Mutating a minibinder against stress response protein NhaX

The target is NhaX from Pelorhabdus rhamnosifermentans: MSDKKIVVAYDGSSDSKKALEMAIELARPLFAKILLVSVYDVSILNLPNASDIIDFNKLDKSLKELSIERAEEGKKYCEEKEIPVHLEILEGNAAPEIINYAKREDAFMIVAGTRGLGGFNRLLLGSTAQALITYSDISVLIAK

The starting minibinder is: MSRKATEEEKQEVIEAAQKKANELYEKGEIDDDFVVVINFGKPEKNDEIAKLLTSEELGFKLVQKIEDIENGDFSVGIFAPKEN

All structures and binding effects here are model predictions, not experimental findings.

The binder's Ala21, in its first helix, rests against target Leu123. Does A21S make the binder less effective at binding? No, it is predicted to be about equally effective. Serine keeps the contact, suggesting that either small side chain fits. The starting design remains the baseline.

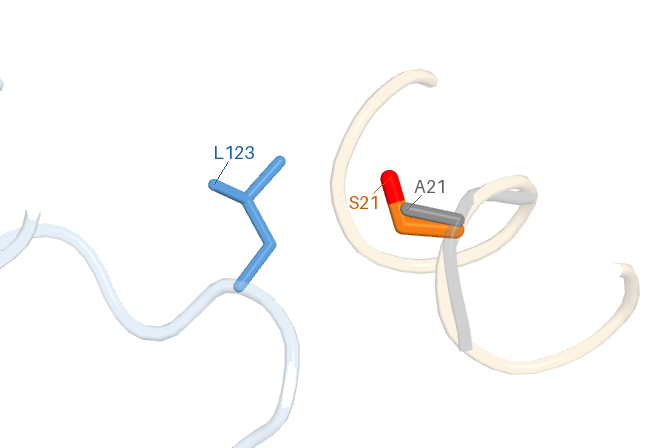
A21S beside target Leu123, with the old side chain gray, the new one orange and target residues blue. Each close-up shows one of several predicted models, with close polar atoms joined by dashes; the text follows the consensus of the predictions, so the two can differ.

Binder Gln11 grazes target Gln130 and Thr134, Tyr25 meets target Arg122, Phe40 covers the target's Ser136–Ile138 stretch, and Leu58 touches target Glu25. What does Q11I/Y25K/F40L/L58R do to affinity? It lowers predicted affinity. Ile11 settles on Thr134 and Arg58 hydrogen-bonds to the Glu25 backbone, but Lys25 and Leu40 make little contact, and several links to target Leu123 disappear. Those losses may outweigh the gains.

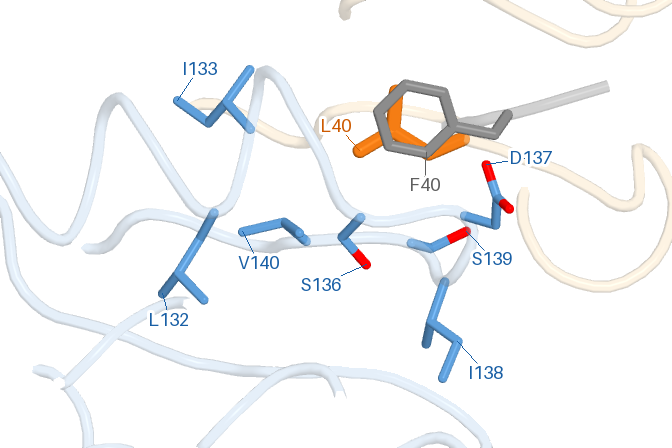
F40L with target residues Leu132, Ile133 and Ser136 through Val140.

Ala17, in the binder's first helix, has no lasting target contact. Is binding worse or better with A17R? Worse, the model predicts. Arginine only skims target Leu125 and Ile133, while binder Ala21 and Asn22 lose links to target Leu123. A long, charged side chain probably suits this hydrophobic patch poorly.

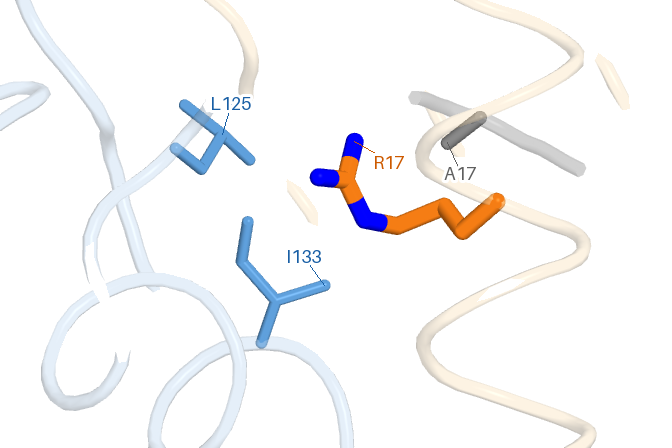
A17R near target Leu125 and Ile133, with the old binder overlaid on the new pose.

Phe40, on the binder's first strand, lies across target Ser136, Asp137 and Ile138. Does F40L alone show enhanced affinity over the baseline? No, predicted affinity is comparable. Leucine keeps those contacts, and its backbone hydrogen-bonds to target Ser139, as do binder Gly41 and Asn46. The aromatic ring seems unnecessary, but the baseline stands.

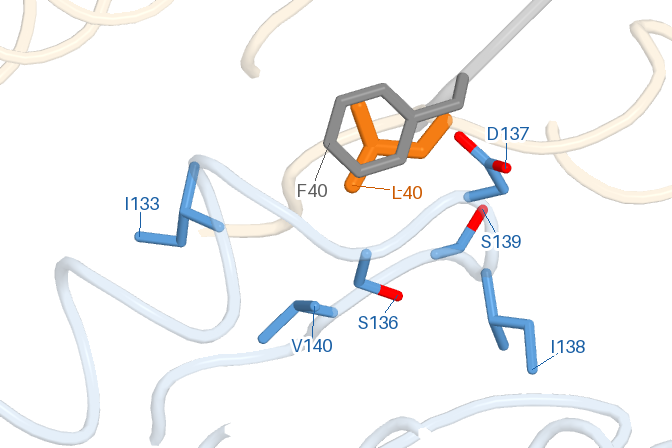
F40L with target Ile133 and Ser136 through Val140.

Binder Gln11 brushes target Gln130 and Thr134, Asp32 forms a salt bridge with target Arg122, Ile49 sits on target Phe108 and Met109, and Leu58 meets target Glu25. How does Q11N/D32E/I49L/L58H stack up against the baseline? Behind it in predicted binding. Asn11 hydrogen-bonds to Thr134, Leu49 keeps its partners and His58 adds target Leu26 and Pro29. However, Glu32 gives up the salt bridge and binder Tyr25 also leaves Arg122, which may explain the decline.

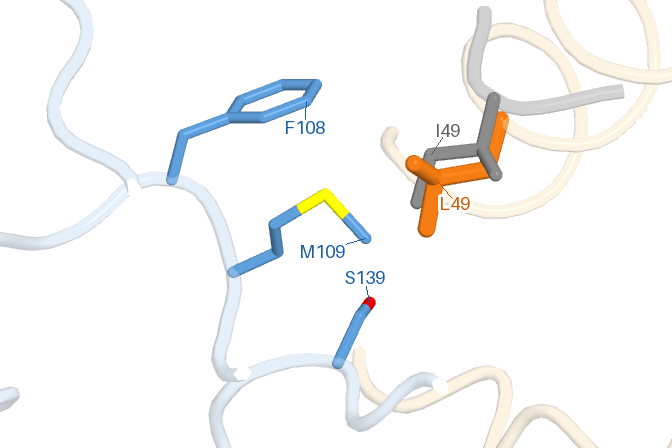
I49L with target Phe108, Met109 and Ser139.

Binder Asp32 pairs with target Arg122, and Leu58 touches target Glu25. In the binder's second helix, Lys45 hydrogen-bonds to the backbone of target Phe108 and Glu48 pairs with target Lys4. Does D32E/K45F/E48R/L58K make binding less effective? Yes, less effective by prediction. Lys58 gains a salt bridge to Glu25, but both original bridges vanish, Phe45 cannot supply the hydrogen bond, and Arg48 puts positive charge beside Lys4. The combined electrostatic cost is a plausible cause.

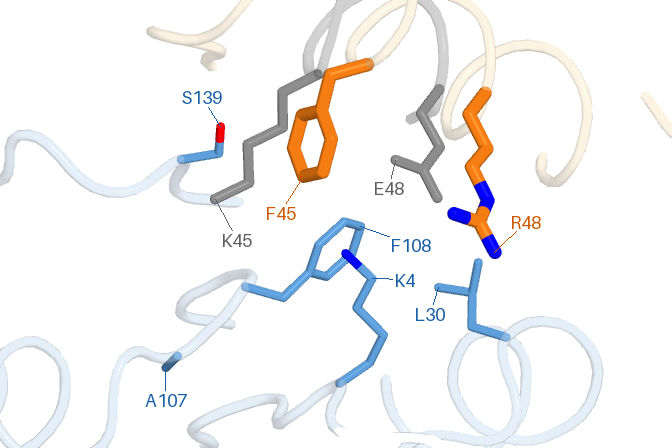
E48R and K45F with target Lys4, Leu30, Ala107, Phe108 and Ser139.

The binder's Ile49 nestles against target Phe108 and Met109. What does I49V do to affinity? It leaves predicted affinity essentially unchanged, and the baseline stays. Valine reaches both residues, so a somewhat smaller hydrophobic side chain appears sufficient.

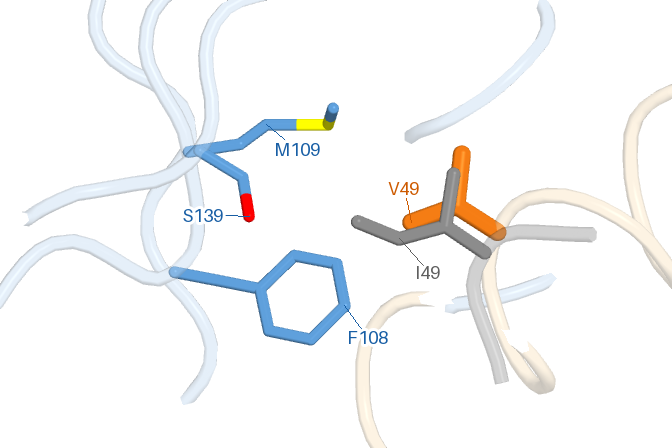
I49V with target Phe108, Met109 and Ser139.

Phe34, in a binder loop, contacts target Leu123 and Lys144 and shares backbone hydrogen bonding with the latter. Is binding worse or better with F34P? Neither, according to the model. Proline, which has no backbone NH, only grazes Lys144, and binder Val35 loses its hydrophobic partners. Binder Val37 gains a backbone bond to target Ile142, so the strand may compensate by rearranging. The mutation is not kept.

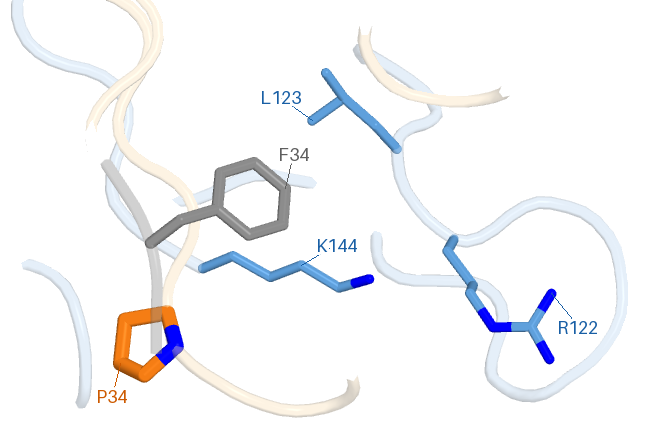
F34P with target Arg122, Leu123 and Lys144.

The binder's loop residue Glu57 just reaches target Pro29. Does E57D show enhanced affinity over the baseline? No, the two are predicted to be comparable. Aspartate makes the same faint contact, so side-chain length probably matters little here.

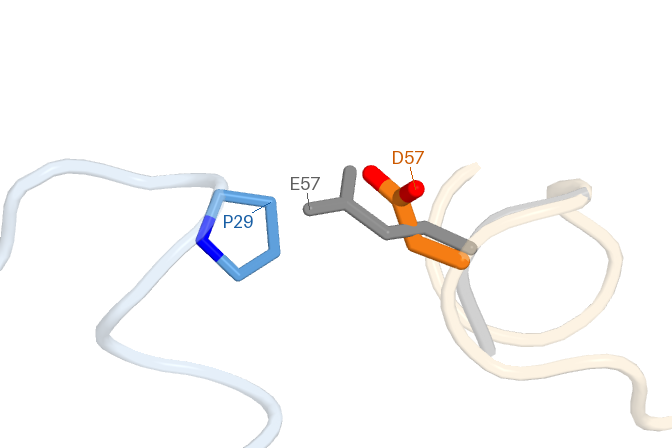
E57D beside target Pro29.

Binder Lys10 hydrogen-bonds to the backbone of target Thr134, Asp32 pairs with target Arg122, and Leu58 and Phe60 lean on target Glu25 and Met22, respectively. How does K10E/D32E/L58F/F60E stack up against the baseline? Behind it, in the prediction. Phe58 spreads over target Met22, Glu25 and Leu26, but the three glutamates lose the hydrogen bond, the salt bridge and the ring's contact with Met22. Any of these could contribute.

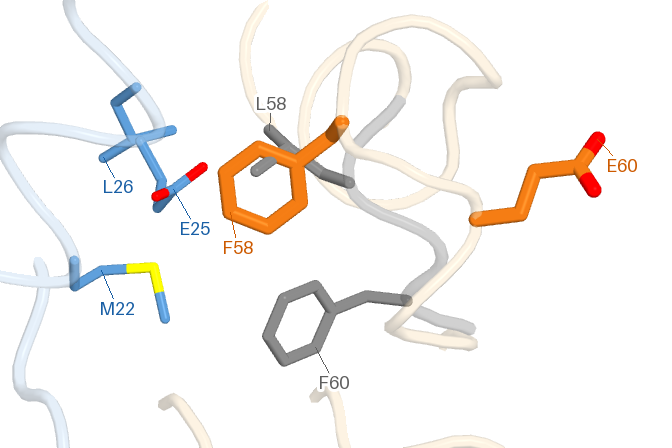
L58F and F60E with target Met22, Glu25 and Leu26.

The binder still carries Phe40 against target Ser136, Asp137 and Ile138. Does F40A make it less effective at binding? No, it is predicted to be more effective, and this candidate becomes the baseline. Alanine only brushes that stretch. Binder Asn46 gains a hydrogen bond to target Ser139, but it also does so with F40L, so the contacts do not explain the gain. Removing bulk may let the strand settle more easily.

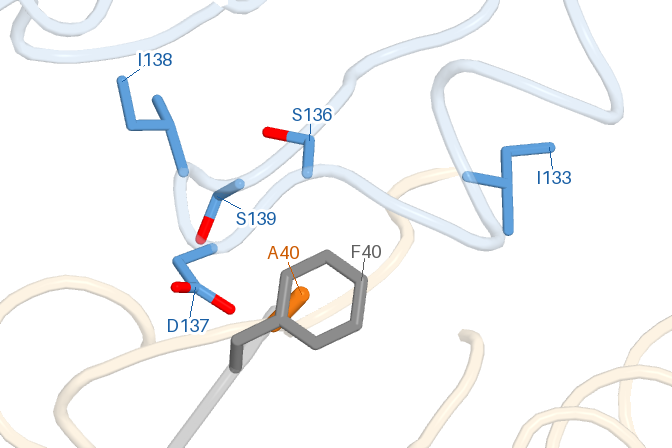
F40A with target Ile133 and Ser136 through Ser139.

Leu53, in the binder's second helix, rests on target Leu141. What does L53A do to affinity? It lowers predicted affinity. Alanine makes no lasting contact, and binder Val35 slips off target Met22. Leucine's bulk likely helps fill this hydrophobic region.

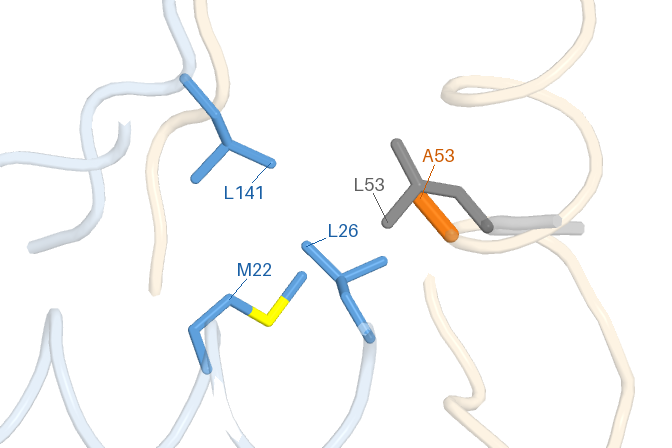
L53A with target Met22, Leu26 and Leu141.

Binder Phe34 now contacts target Arg122, Leu123 and Lys144, while Val36 touches target Leu123 and bonds to the backbone of target Ile142. Binder Ala40 skims the target's Ser136–Ser139 stretch, and Phe60 meets target Met22. Is binding worse or better with F34A/V36I/A40P/F60Y? Neither; predicted binding is about the same, and the baseline holds. Ala34 loses most contact, but Ile36 keeps the backbone bond, Pro40 lies against Asp137–Ser139 and Tyr60 stays on Met22. Gains and losses may cancel.

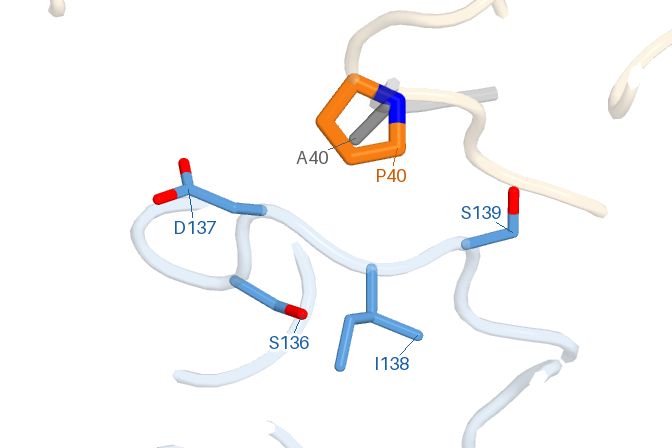
A40P with target Ser136 through Ser139.

Binder Asp32 pairs with target Arg122, Val36 meets target Leu123 and Ile142, Ile49 sits on target Phe108 and Met109, and Phe60 covers target Met22. Does D32V/V36L/I49T/F60V show enhanced affinity over the baseline? No, predicted affinity is diminished. Leu36 keeps the backbone bond to Ile142, but Val32 cannot form a salt bridge, Thr49 turns to target Ser139 and Val60 loses Met22. Reduced hydrophobic contact and the missing charge pair are likely contributors.

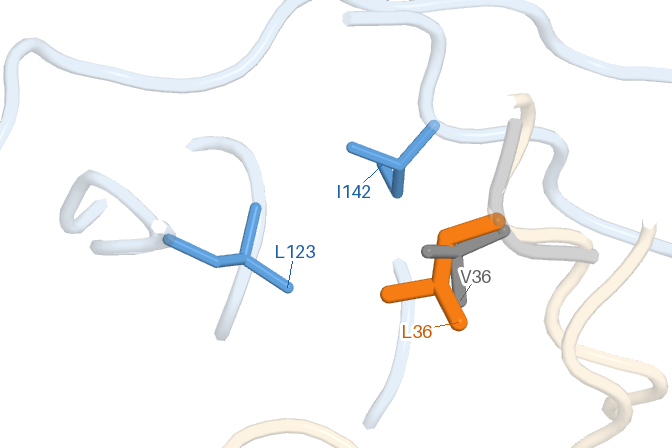
V36L with target Leu123 and Ile142.

Binder Gln11 and Asn39 lightly touch target Gln130 and Ser139, respectively, Leu58 rests on target Glu25, and Gly72 has no lasting contact. How does Q11K/N39K/L58N/G72D stack up against the baseline? Behind it in modelled binding. None of the new residues engages the target firmly, and binder Gln18 trades target Leu123 for Leu125. Asn58's weaker contact may matter, but no mutation is isolated.

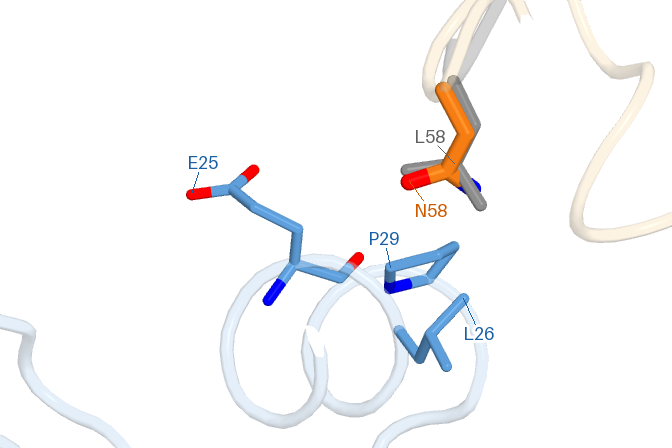
L58N with target Glu25, Leu26 and Pro29.

Asn39, on the binder's first strand, has only glancing contact with target Ser139. Does N39V make binding less effective? No, it is predicted to be about equally effective, so the baseline stays. Valine finds a hydrophobic partner in target Leu141, but binder Gln18 and Phe34 leave target Leu123, perhaps offsetting that gain.

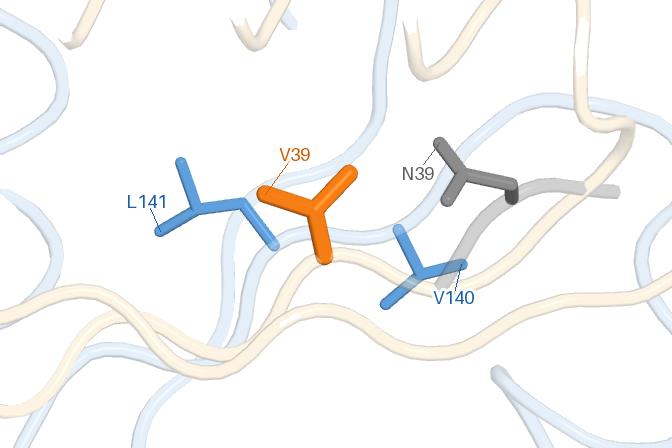
N39V near target Val140 and Leu141, with the old binder overlaid on the new pose.

Binder Glu7 lies against target Thr134 and Tyr135, and Phe34 against target Arg122, Leu123 and Lys144. Binder Val35 and Val37 both contact target Leu141, with Val35 also touching target Met22. What does E7P/F34A/V35K/V37K do to affinity? It raises predicted affinity greatly, making this the new baseline. Pro7 keeps Tyr135, Ala34 only grazes Lys144, and Lys35 meets Lys144 despite the like charge of nearby target Lys18. Lys37 lies along Met22 and target Ala143 and hydrogen-bonds to the Lys144 backbone.

The binder strand has slid by two residues: the backbones of its Val36, Ile38 and Ala40 now pair with target Lys144, Ile142 and Val140. The lysines may favor this alignment by moving their charges away from hydrophobic Leu141, though no single mutation can be credited.

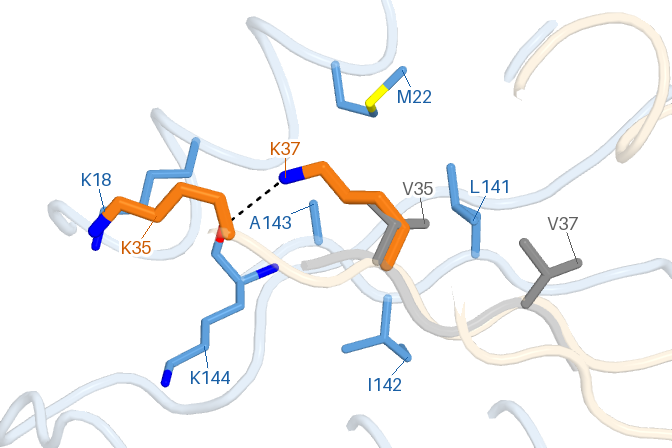
V37K and V35K with target Lys18, Met22 and Leu141 through Lys144, with the old binder overlaid on the new pose.

Binder Tyr25 now touches target Arg122 and hydrogen-bonds to target Lys144. Binder Asn39 rests on target Leu141, Ala40 contacts target Ile133 and pairs with the target's Val140 backbone, and Leu52 meets target Leu30. Is binding worse or better with Y25F/N39K/A40S/L52F? Far worse, the model predicts. Phe52 adds target Leu26 and Pro29, but Phe25 lacks the hydrogen-bonding hydroxyl, Lys39 loses contact and Ser40 bonds instead to the backbone of target Ser136. Binder Val36 also loses its backbone bond to Lys144, so disrupted strand pairing is a likely cause.

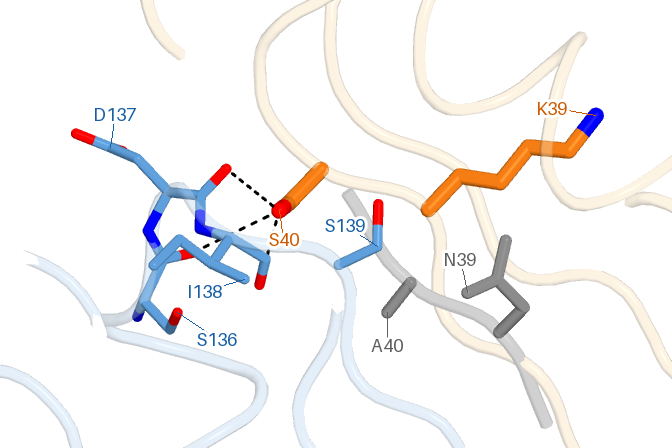
A40S and N39K near target Ser136 through Ser139, with the old binder overlaid on the new pose.

The best design carries E7P/F34A/V35K/V37K/F40A and is predicted to bind far better than the start, with a confidently modelled interface: MSRKATPEEKQEVIEAAQKKANELYEKGEIDDDAKVKINAGKPEKNDEIAKLLTSEELGFKLVQKIEDIENGDFSVGIFAPKEN

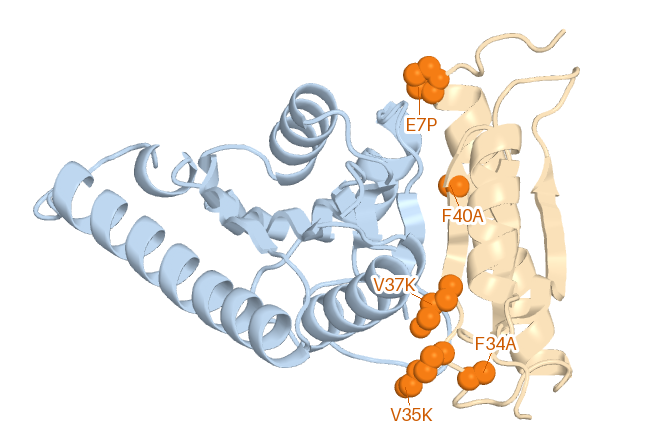
The final complex, with the target pale blue, the binder pale orange and side chains that differ from the start shown as orange spheres.

The predictions favor a binder strand that pairs through positions 36, 38 and 40 with target Lys144, Ile142 and Val140. The best arrangement has small alanine at binder position 40 against target Ile133, uncharged Asn39 over target Leu141, and long Lys37 reaching across target Met22. From the first helix, binder Ile14 covers target Ile133, while polar Lys10, Gln18, Asn22 and Tyr25 hydrogen-bond to target Thr134, Leu125, Leu123 and Lys144, respectively.

Elsewhere, the predictions favor isoleucine or valine at binder position 49 against target Phe108 and Met109, leucine at 53, and an aromatic ring at 60 against target Met22. They disfavor arginine at binder position 17 and alanine at 53. Less certainly, because the evidence comes from combined mutations, they argue against lysine at binder position 39, replacing binder Asp32 or Tyr25, and placing positive charge beside target Lys4.